Mutating a minibinder against a Roseburia protein

The target was the pyridoxamine 5'-phosphate oxidase putative domain-containing protein from Roseburia.

Target sequence: MALQKDIEKIEKLLEEKETISVISAVGKNENPISQVGRKLTMWGKGRIAYYEFLESLQMQKNLVYSIWFEKEVSLSLLGKNGEIYRVSAKPYQALIAGHRFEEAYINAQEEFGEETDLSTVWLLDVTAVEDDTYEAAREKEHPYLMHMDHIYRKETAYE

Starting binder sequence: DDDDDDEIVYDPEELARHRERRSSDASDDVEDLLEELRLIRLFLRVLKEDGISKSKIKEKLRKKFNELKKKYPEFAEIIEEAFKVFIQ

Structure prediction before any mutation:
């Protein structure tokens, strides 16, 4: 199935330290924000954990909103070789205490230093994965304008 | 089941009194319910502070508590009483 193969691809990306992960979520009035994620990992099959270290961030509030109002979030995973994967996911749980959180807390201290204070582990169900790498997106594109339309056509202004 | 909300912290006074009235066989379900209610309380506070309208919050809170009643049918009466407290 296409989704399963794409999940394996994002697994590999998340294992690479150079991968930049951006999470985007809507909140009040459907207003979106985007934020670079400091740590994301796979959380079993088809799930991603987003580890947040700052309790009062707007992203935290937007993720509460997303769980309660059944909104999906979007992740952009940017790999070192120019890979760009867009991941649609549904946040379904927040870990703030208990054995799974305590293990994550200890692991975060080992990774980022003893002063690290993990706030929340957000669990996300992956619902779709798209390869947005420029070459892949270009192959899927259905352009309405050709190069000549942009250069040799009379200028059109929107006023 | 296996990754559900069992790590969510509790509202101890209300459910501690309830545990005293019930058999020890129900203790795991009481702890699970306490964790779920704690998360709902925290999320409720976050949404209120973020300025989400009271009517939207109440609608979703009713939905969340209805889901709890289905998950813990043996505690349905207590869950409904907690709902009345949460909506105030």
């Amino acid at each position: 199935m296409a989704l399963q193969k794409d999940i394996e691809k994002i697994e590999k990306l998340l294992e690479e330290k150079e991968t930049i992960s951006v999470i985007s979520a809507v909140g009040k009035n459907e207003n979106p924000i985007s934020q670079v994620g400091r740590k994301l990992t796979m959380w079993g099959k088809g799930r991603i954990a987003y580890y947040e270290f700052l309790e009062s961030l707007q992203m935290q509030k937007n993720l509460v909103y997303s769980i309660w109002f059944e909104k999906e979030v979007s992740l952009s995973l940017l790999g070192k070789n120019g890979e760009i994967y867009r991941v649609s996911a549904k946040p379904y749980q927040a870990l703030i205490a208990g054995h799974r959180f305590e293990e994550a807390y200890i692991n975060a201290q080992e990774e980022f230093g003893e002063e690290t204070d993990l706030s929340t582990v957000w669990l996300l169900d992956v619902t779709a994965v798209e390869d947005d790498t420029y070459e892949a997106a270009r192959e899927k594109e259905h352009p309405y304008l050709m190069h000549m339309d942009h250069i040799y056509r009379k200028e059109t202004a929107y006023e | 089941d296996d990754d559900d909300d069992d790590e969510i912290v509790y509202d101890p006074e209300e459910l501690a009194r309830h545990r005293e009235r019930r058999s020890s066989d129900a203790s795991d379900d009481v702890e699970d319910l306490l964790e779920e209610l704690r998360l709902i309380r925290l999320f409720l506070r976050v949404l209120k502070e973020d300025g989400i309208s009271k009517s939207k919050i109440k609608e979703k809170l009713r939905k969340k508590f209805n889901e709890l009643k289905k998950k813990y049918p043996e505690f349905a009466e207590i869950i409904e009483e907690a709902f009345k407290v949460f909506i105030q």

All structures and outcomes here came from computed predictions, and none from measurement.

Trial 1. D50E, in the binder's second helix, gave a predicted gain over the starting design. Like the aspartate before it, Glu50 hydrogen-bonded to target Gln58 and lay against target Lys61, but its backbone also formed a hydrogen bond to target Lys28. Glutamate carries the same charge on a longer side chain, which may have let the backbone settle without pulling the acid from its partners. The mutation was kept.

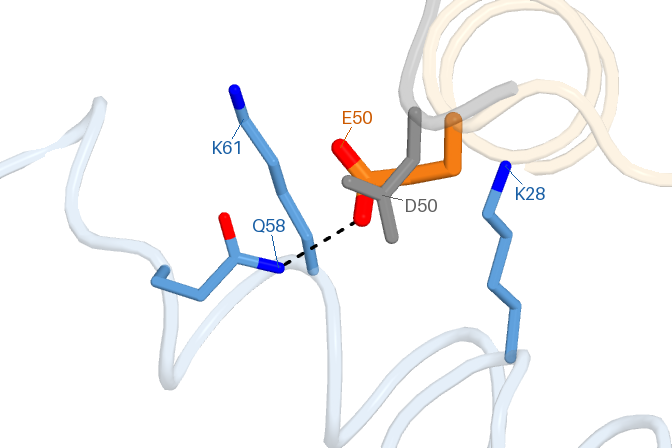
D50E is shown with the old side chain in gray, the new one in orange, and target Lys28, Gln58 and Lys61 in blue. Dashes in these pictures mark polar contacts in a single prediction; the text goes by what most predictions agree on, which may be fewer bonds.

Trial 2. F43Y/V46A/L61A ranked worse than the best design so far and was dropped. Binder Phe43 had packed against target Val64, Ile67, Trp68, Ala94 and Trp122, binder Val46 against target Lys61 and Val64, and binder Leu61 against target Trp68. The binder now sat differently, and none of the replacements held a steady contact. A hydroxyl added to a nonpolar patch and the packing lost with the alanines were both plausible causes, but could not be separated.

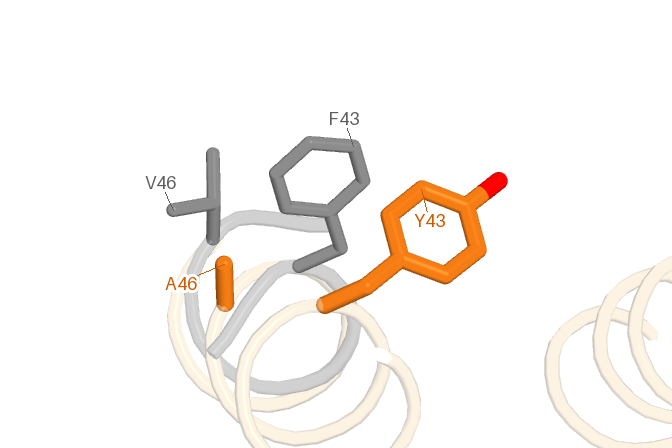
F43Y and V46A are shown with the old binder laid onto the new pose.

Trial 3. L39F produced a large predicted loss and was discarded. Leu39, in the binder's second helix, had rested on target Ile96, whereas the variant could not be placed on the target with confidence. Both side chains are hydrophobic, so the likely difficulty was fitting a broad, rigid ring into the space a leucine had occupied.

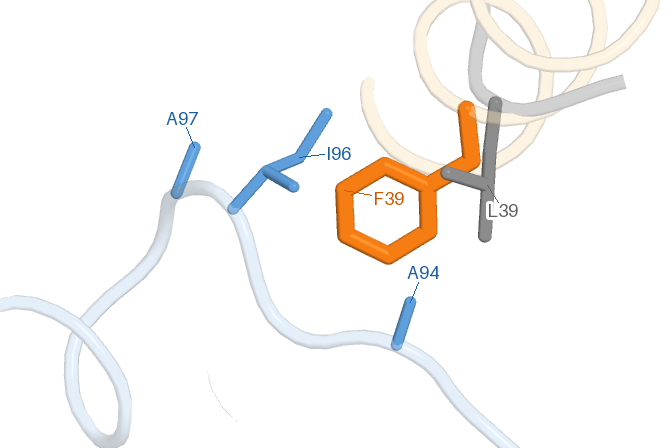
L39F is shown with target Ala94, Ile96 and Ala97.

Trial 4. With K64Q, in the binder's third helix, predicted binding was stronger. Lysine and glutamine both packed against target Trp68, so the contacts did not explain the gain. One possibility was that a neutral amide cost less to shield from water beside the ring than a charged amine. K64Q joined D50E in the best design so far.

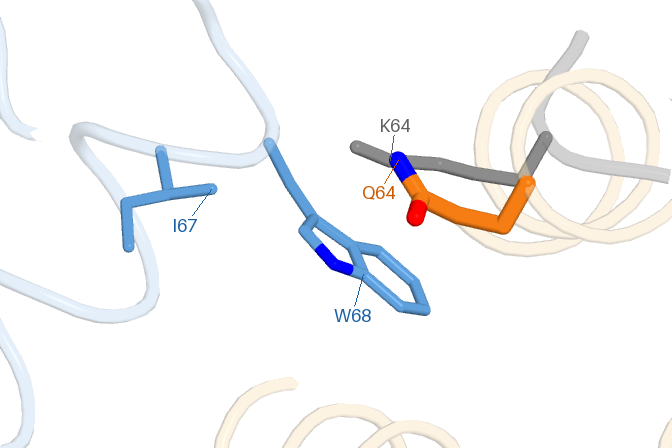
K64Q is shown with target Ile67 and Trp68.

Trial 5. F43H was computed to be unfavorable. The histidine still touched target Val64 and Trp68, and even hydrogen-bonded to the latter, but it gave up phenylalanine's packing with target Ile67, Ala94 and Trp122. Farther along the helix, binder Leu47 lost target Tyr65, and binder Glu50 lost its backbone bond to target Lys28. The new hydrogen bond apparently could not make up for the coverage lost with a smaller, more polar ring, and Phe43 stayed.

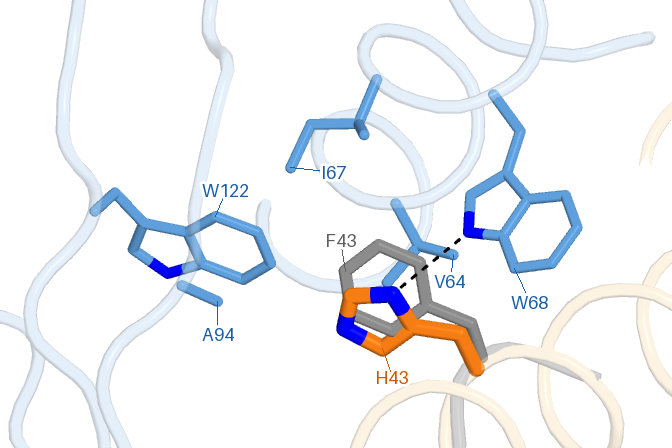
F43H is shown among target Val64, Ile67, Trp68, Ala94 and Trp122.

Trial 6. F43Y/E50Q/K56R ranked far worse, yielded no reliable binding pose, and was set aside. It added a hydroxyl to binder Phe43 in the hydrophobic patch, removed the charge of binder Glu50 beside target Lys61, and enlarged binder Lys56, which had only grazed target Phe69. Tyrosine at position 43 had also featured in the loss in trial 2, which made it a suspect, although neither trial tested it alone.

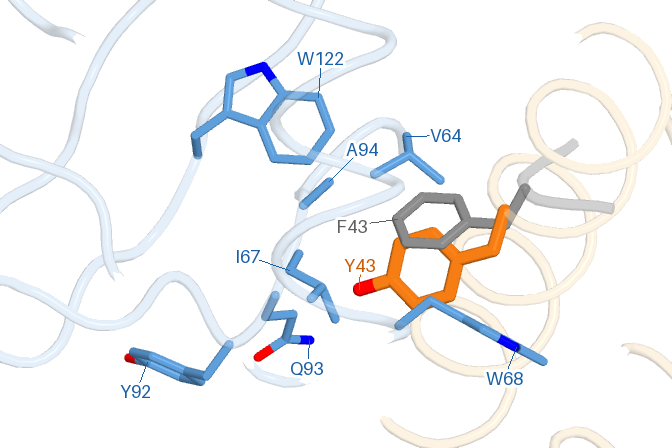
F43Y is shown with target residues including Val64, Ile67, Trp68, Ala94 and Trp122.

Trial 7. K71R left predicted binding essentially unchanged. Neither lysine nor arginine made a lasting target contact from this site in the binder's third helix. A swap that preserved the positive charge outside the contact surface presumably had little to act on, and it was not adopted in this trial.

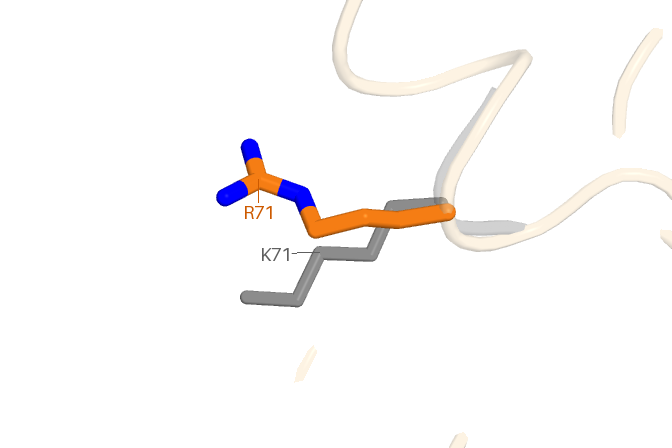
K71R is shown in close-up on the binder.

Trial 8. D28E ranked about the same as the best design so far and was not kept. This position in the binder's second helix had no steady target contact with either acid. Elsewhere, binder Leu47 picked up packing against target Phe69, a reminder that an extra contact in a model need not bring a predicted gain.

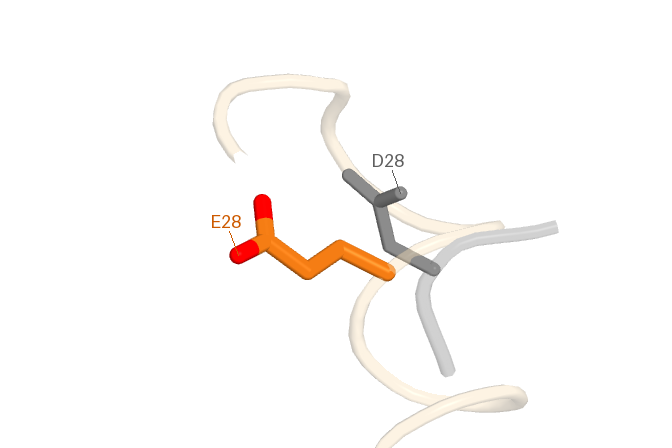
D28E is shown in close-up on the binder.

Trial 9. With E50N, predicted binding was much weaker. Binder Glu50 had engaged target Lys28, Gln58 and Lys61, but the asparagine variant had no dependable placement. Asparagine is both shorter and uncharged. Since the short but charged aspartate had also ranked below glutamate, reach and negative charge may both have mattered beside these target lysines. Glu50 was retained.

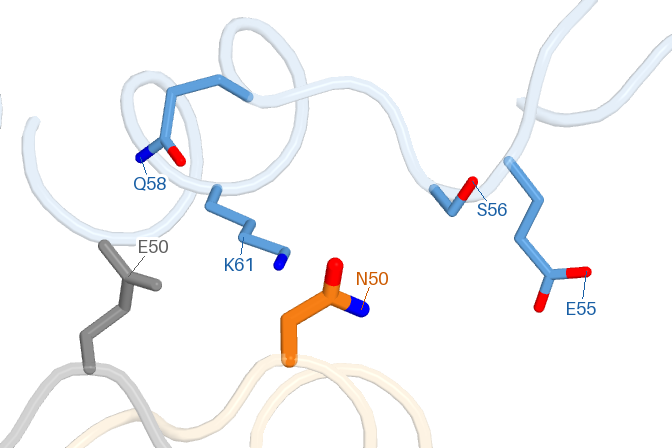
E50N is laid onto the earlier design's pose, with target Glu55, Ser56, Gln58 and Lys61.

Trial 10. L42I/L61G/K71R was computed to be favorable. Binder Ile42 brushed target Ile96 just as leucine had, and binder Arg71 made no steady contact. The main changes surrounded target Trp68: binder Leu61 had packed against it, while Gly61 hardly reached it. Binder Leu44 and Ile57 now met that tryptophan, Ile57 also through a backbone hydrogen bond, and binder Phe43 lost contact with it. Removing the leucine side chain may have let the ring settle between the binder's helices, though no mutation could be credited alone. All three were carried forward.

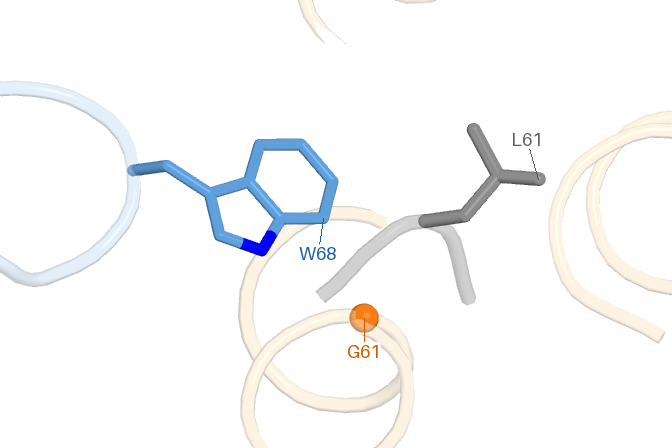
L61G is shown with target Trp68.

Trial 11. F43H, now made in the updated design, brought a large predicted loss and was rejected. Binder Phe43 had still covered target Val64, Ile67, Ala94 and Trp122, and with histidine no trustworthy pose emerged. Together with trial 5, this suggested that the patch favored a large nonpolar ring whether or not that ring also touched target Trp68.

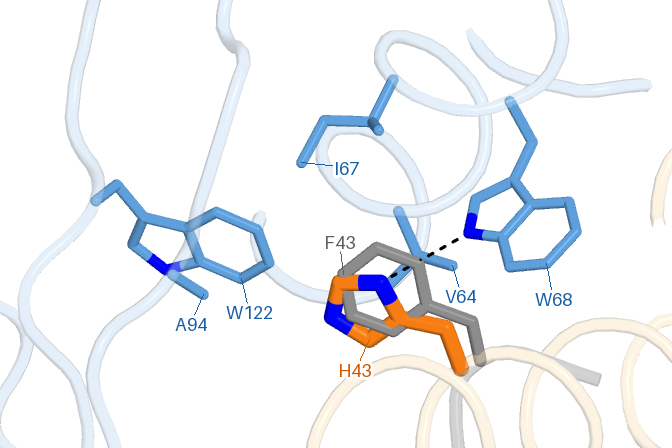
F43H is shown with target Val64, Ile67, Trp68, Ala94 and Trp122.

Trial 12. R38E/F43R/K60M sharply reduced predicted binding and left the binder's position uncertain. Binder Arg38 had only skimmed target Ile96 and Ala97, whereas binder Lys60 had lain against target Trp68 and Phe69 and formed a salt bridge with target Glu70. Methionine could not supply that bridge, and arginine at position 43 would have brought a charge to the hydrophobic patch. Either could have contributed, as could the charge reversal at position 38, and none was kept.

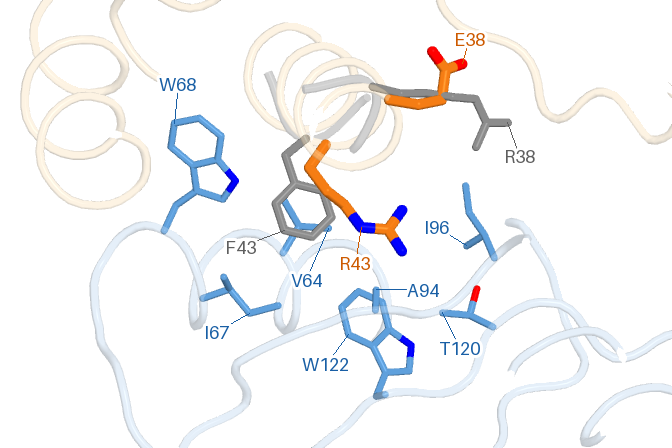
F43R and R38E are shown with target residues including Val64, Ile67, Ala94, Ile96 and Trp122.

Trial 13. I42L/V46L/L47K ranked far worse and was abandoned, with no convincing pose for the complex. Binder Leu47 had nestled among target Val64, Tyr65, Trp68 and Phe69, where a lysine's charge would probably have been costly to bury. V46L might also have crowded target Lys61 and Val64, while I42L restored the original residue at a glancing contact with target Ile96. Their separate effects remained unknown.

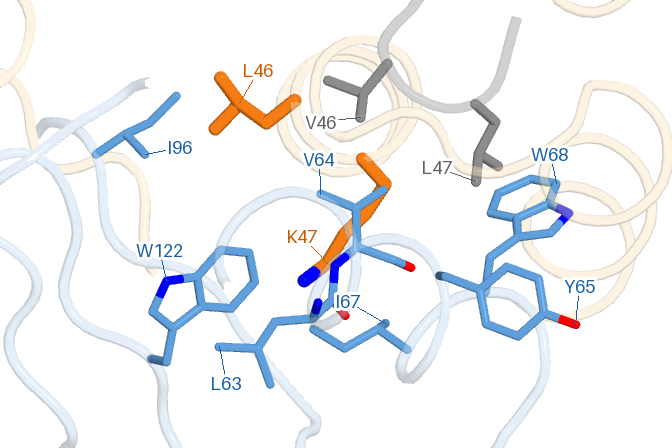
L47K and V46L are laid onto the earlier design's pose, with target residues including Val64, Tyr65 and Trp68.

Trial 14. I52V was computed to be strongly unfavorable. From the loop between the binder's second and third helices, Ile52 had packed against target Lys28, Tyr65 and Phe69; the valine variant could not be positioned reliably. Valine is similarly branched and nonpolar but one carbon smaller, so this site appeared to depend on being closely filled. Ile52 stayed.

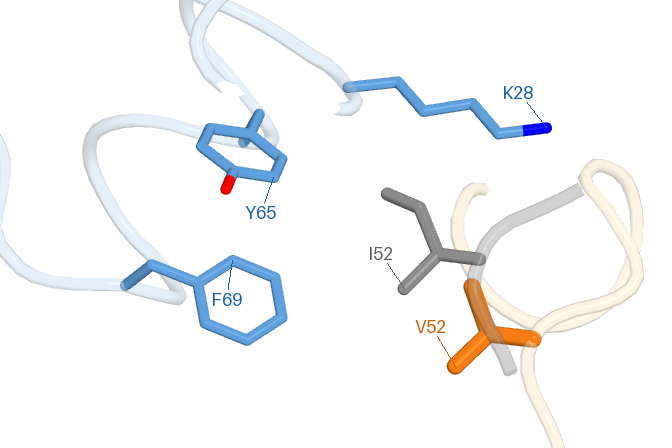
I52V is laid onto the earlier design's pose, with target Lys28, Tyr65 and Phe69.

Trial 15. Predicted binding was far weaker with R38N/L47E/Q64S, which gave no well-defined pose and was not kept. Glutamate in place of binder Leu47 would have faced a largely aromatic surface, echoing the charge introduced in trial 13. Binder Gln64 by now both packed against target Trp68 and hydrogen-bonded to its backbone, which serine may have been too short to do. Binder Arg38 had made only light contacts, but the loss could not be assigned to any one mutation.

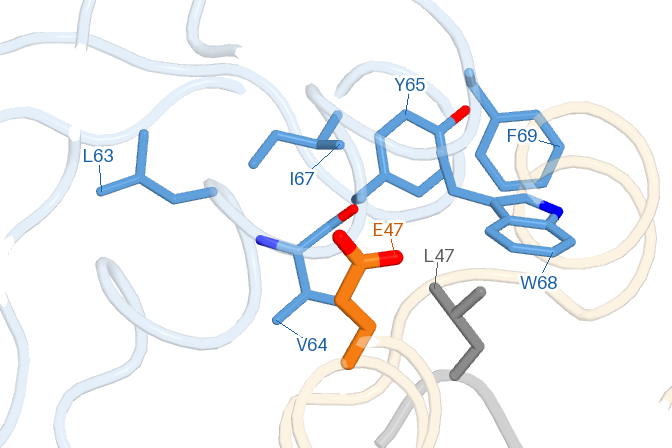
L47E is laid onto the earlier design's pose, with target residues including Val64, Tyr65, Trp68 and Phe69.

The best design overall came from trial 10 and carried L42I/D50E/L61G/K64Q/K71R. It ranked far better than the starting design, and its interface was predicted with confidence.

Final binder sequence: DDDDDDEIVYDPEELARHRERRSSDASDDVEDLLEELRLIRIFLRVLKEEGISKSKIKEKGRKQFNELKKRYPEFAEIIEEAFKVFIQ

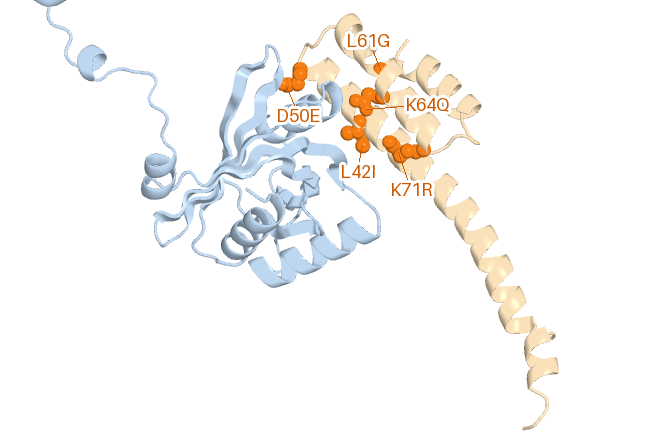
The final complex is shown with the target in pale blue, the binder in pale orange, and the side chains that differ from the start as orange spheres.

Against this target, the predictions favored closely fitted nonpolar side chains along the binder's second helix and the following loop. Binder Phe43 covered target Val64, Ile67, Ala94 and Trp122, flanked by binder Leu39 and Val46, while binder Leu47 and Ile52 shared target Tyr65 and Phe69. Target Trp68 was surrounded by binder residues including Ile40, Leu44, Leu47, Ile57 and Ile87. Neutral glutamine was preferred to lysine beside it at binder position 64, and glycine at binder position 61 was accommodated as part of a combined change.

Around that core, the favored design paired opposite charges. Binder Glu50 formed a salt bridge with target Lys61 as well as its hydrogen bonds to target Gln58 and Lys28, and binder Lys60 and Lys63 paired with target Glu70. On the binder, the predictions argued against histidine at position 43, a bulky ring at 39, and shorter side chains at 50 or 52. Less directly, from combined mutations, they also argued against tyrosine or arginine at 43 and either charge at 47.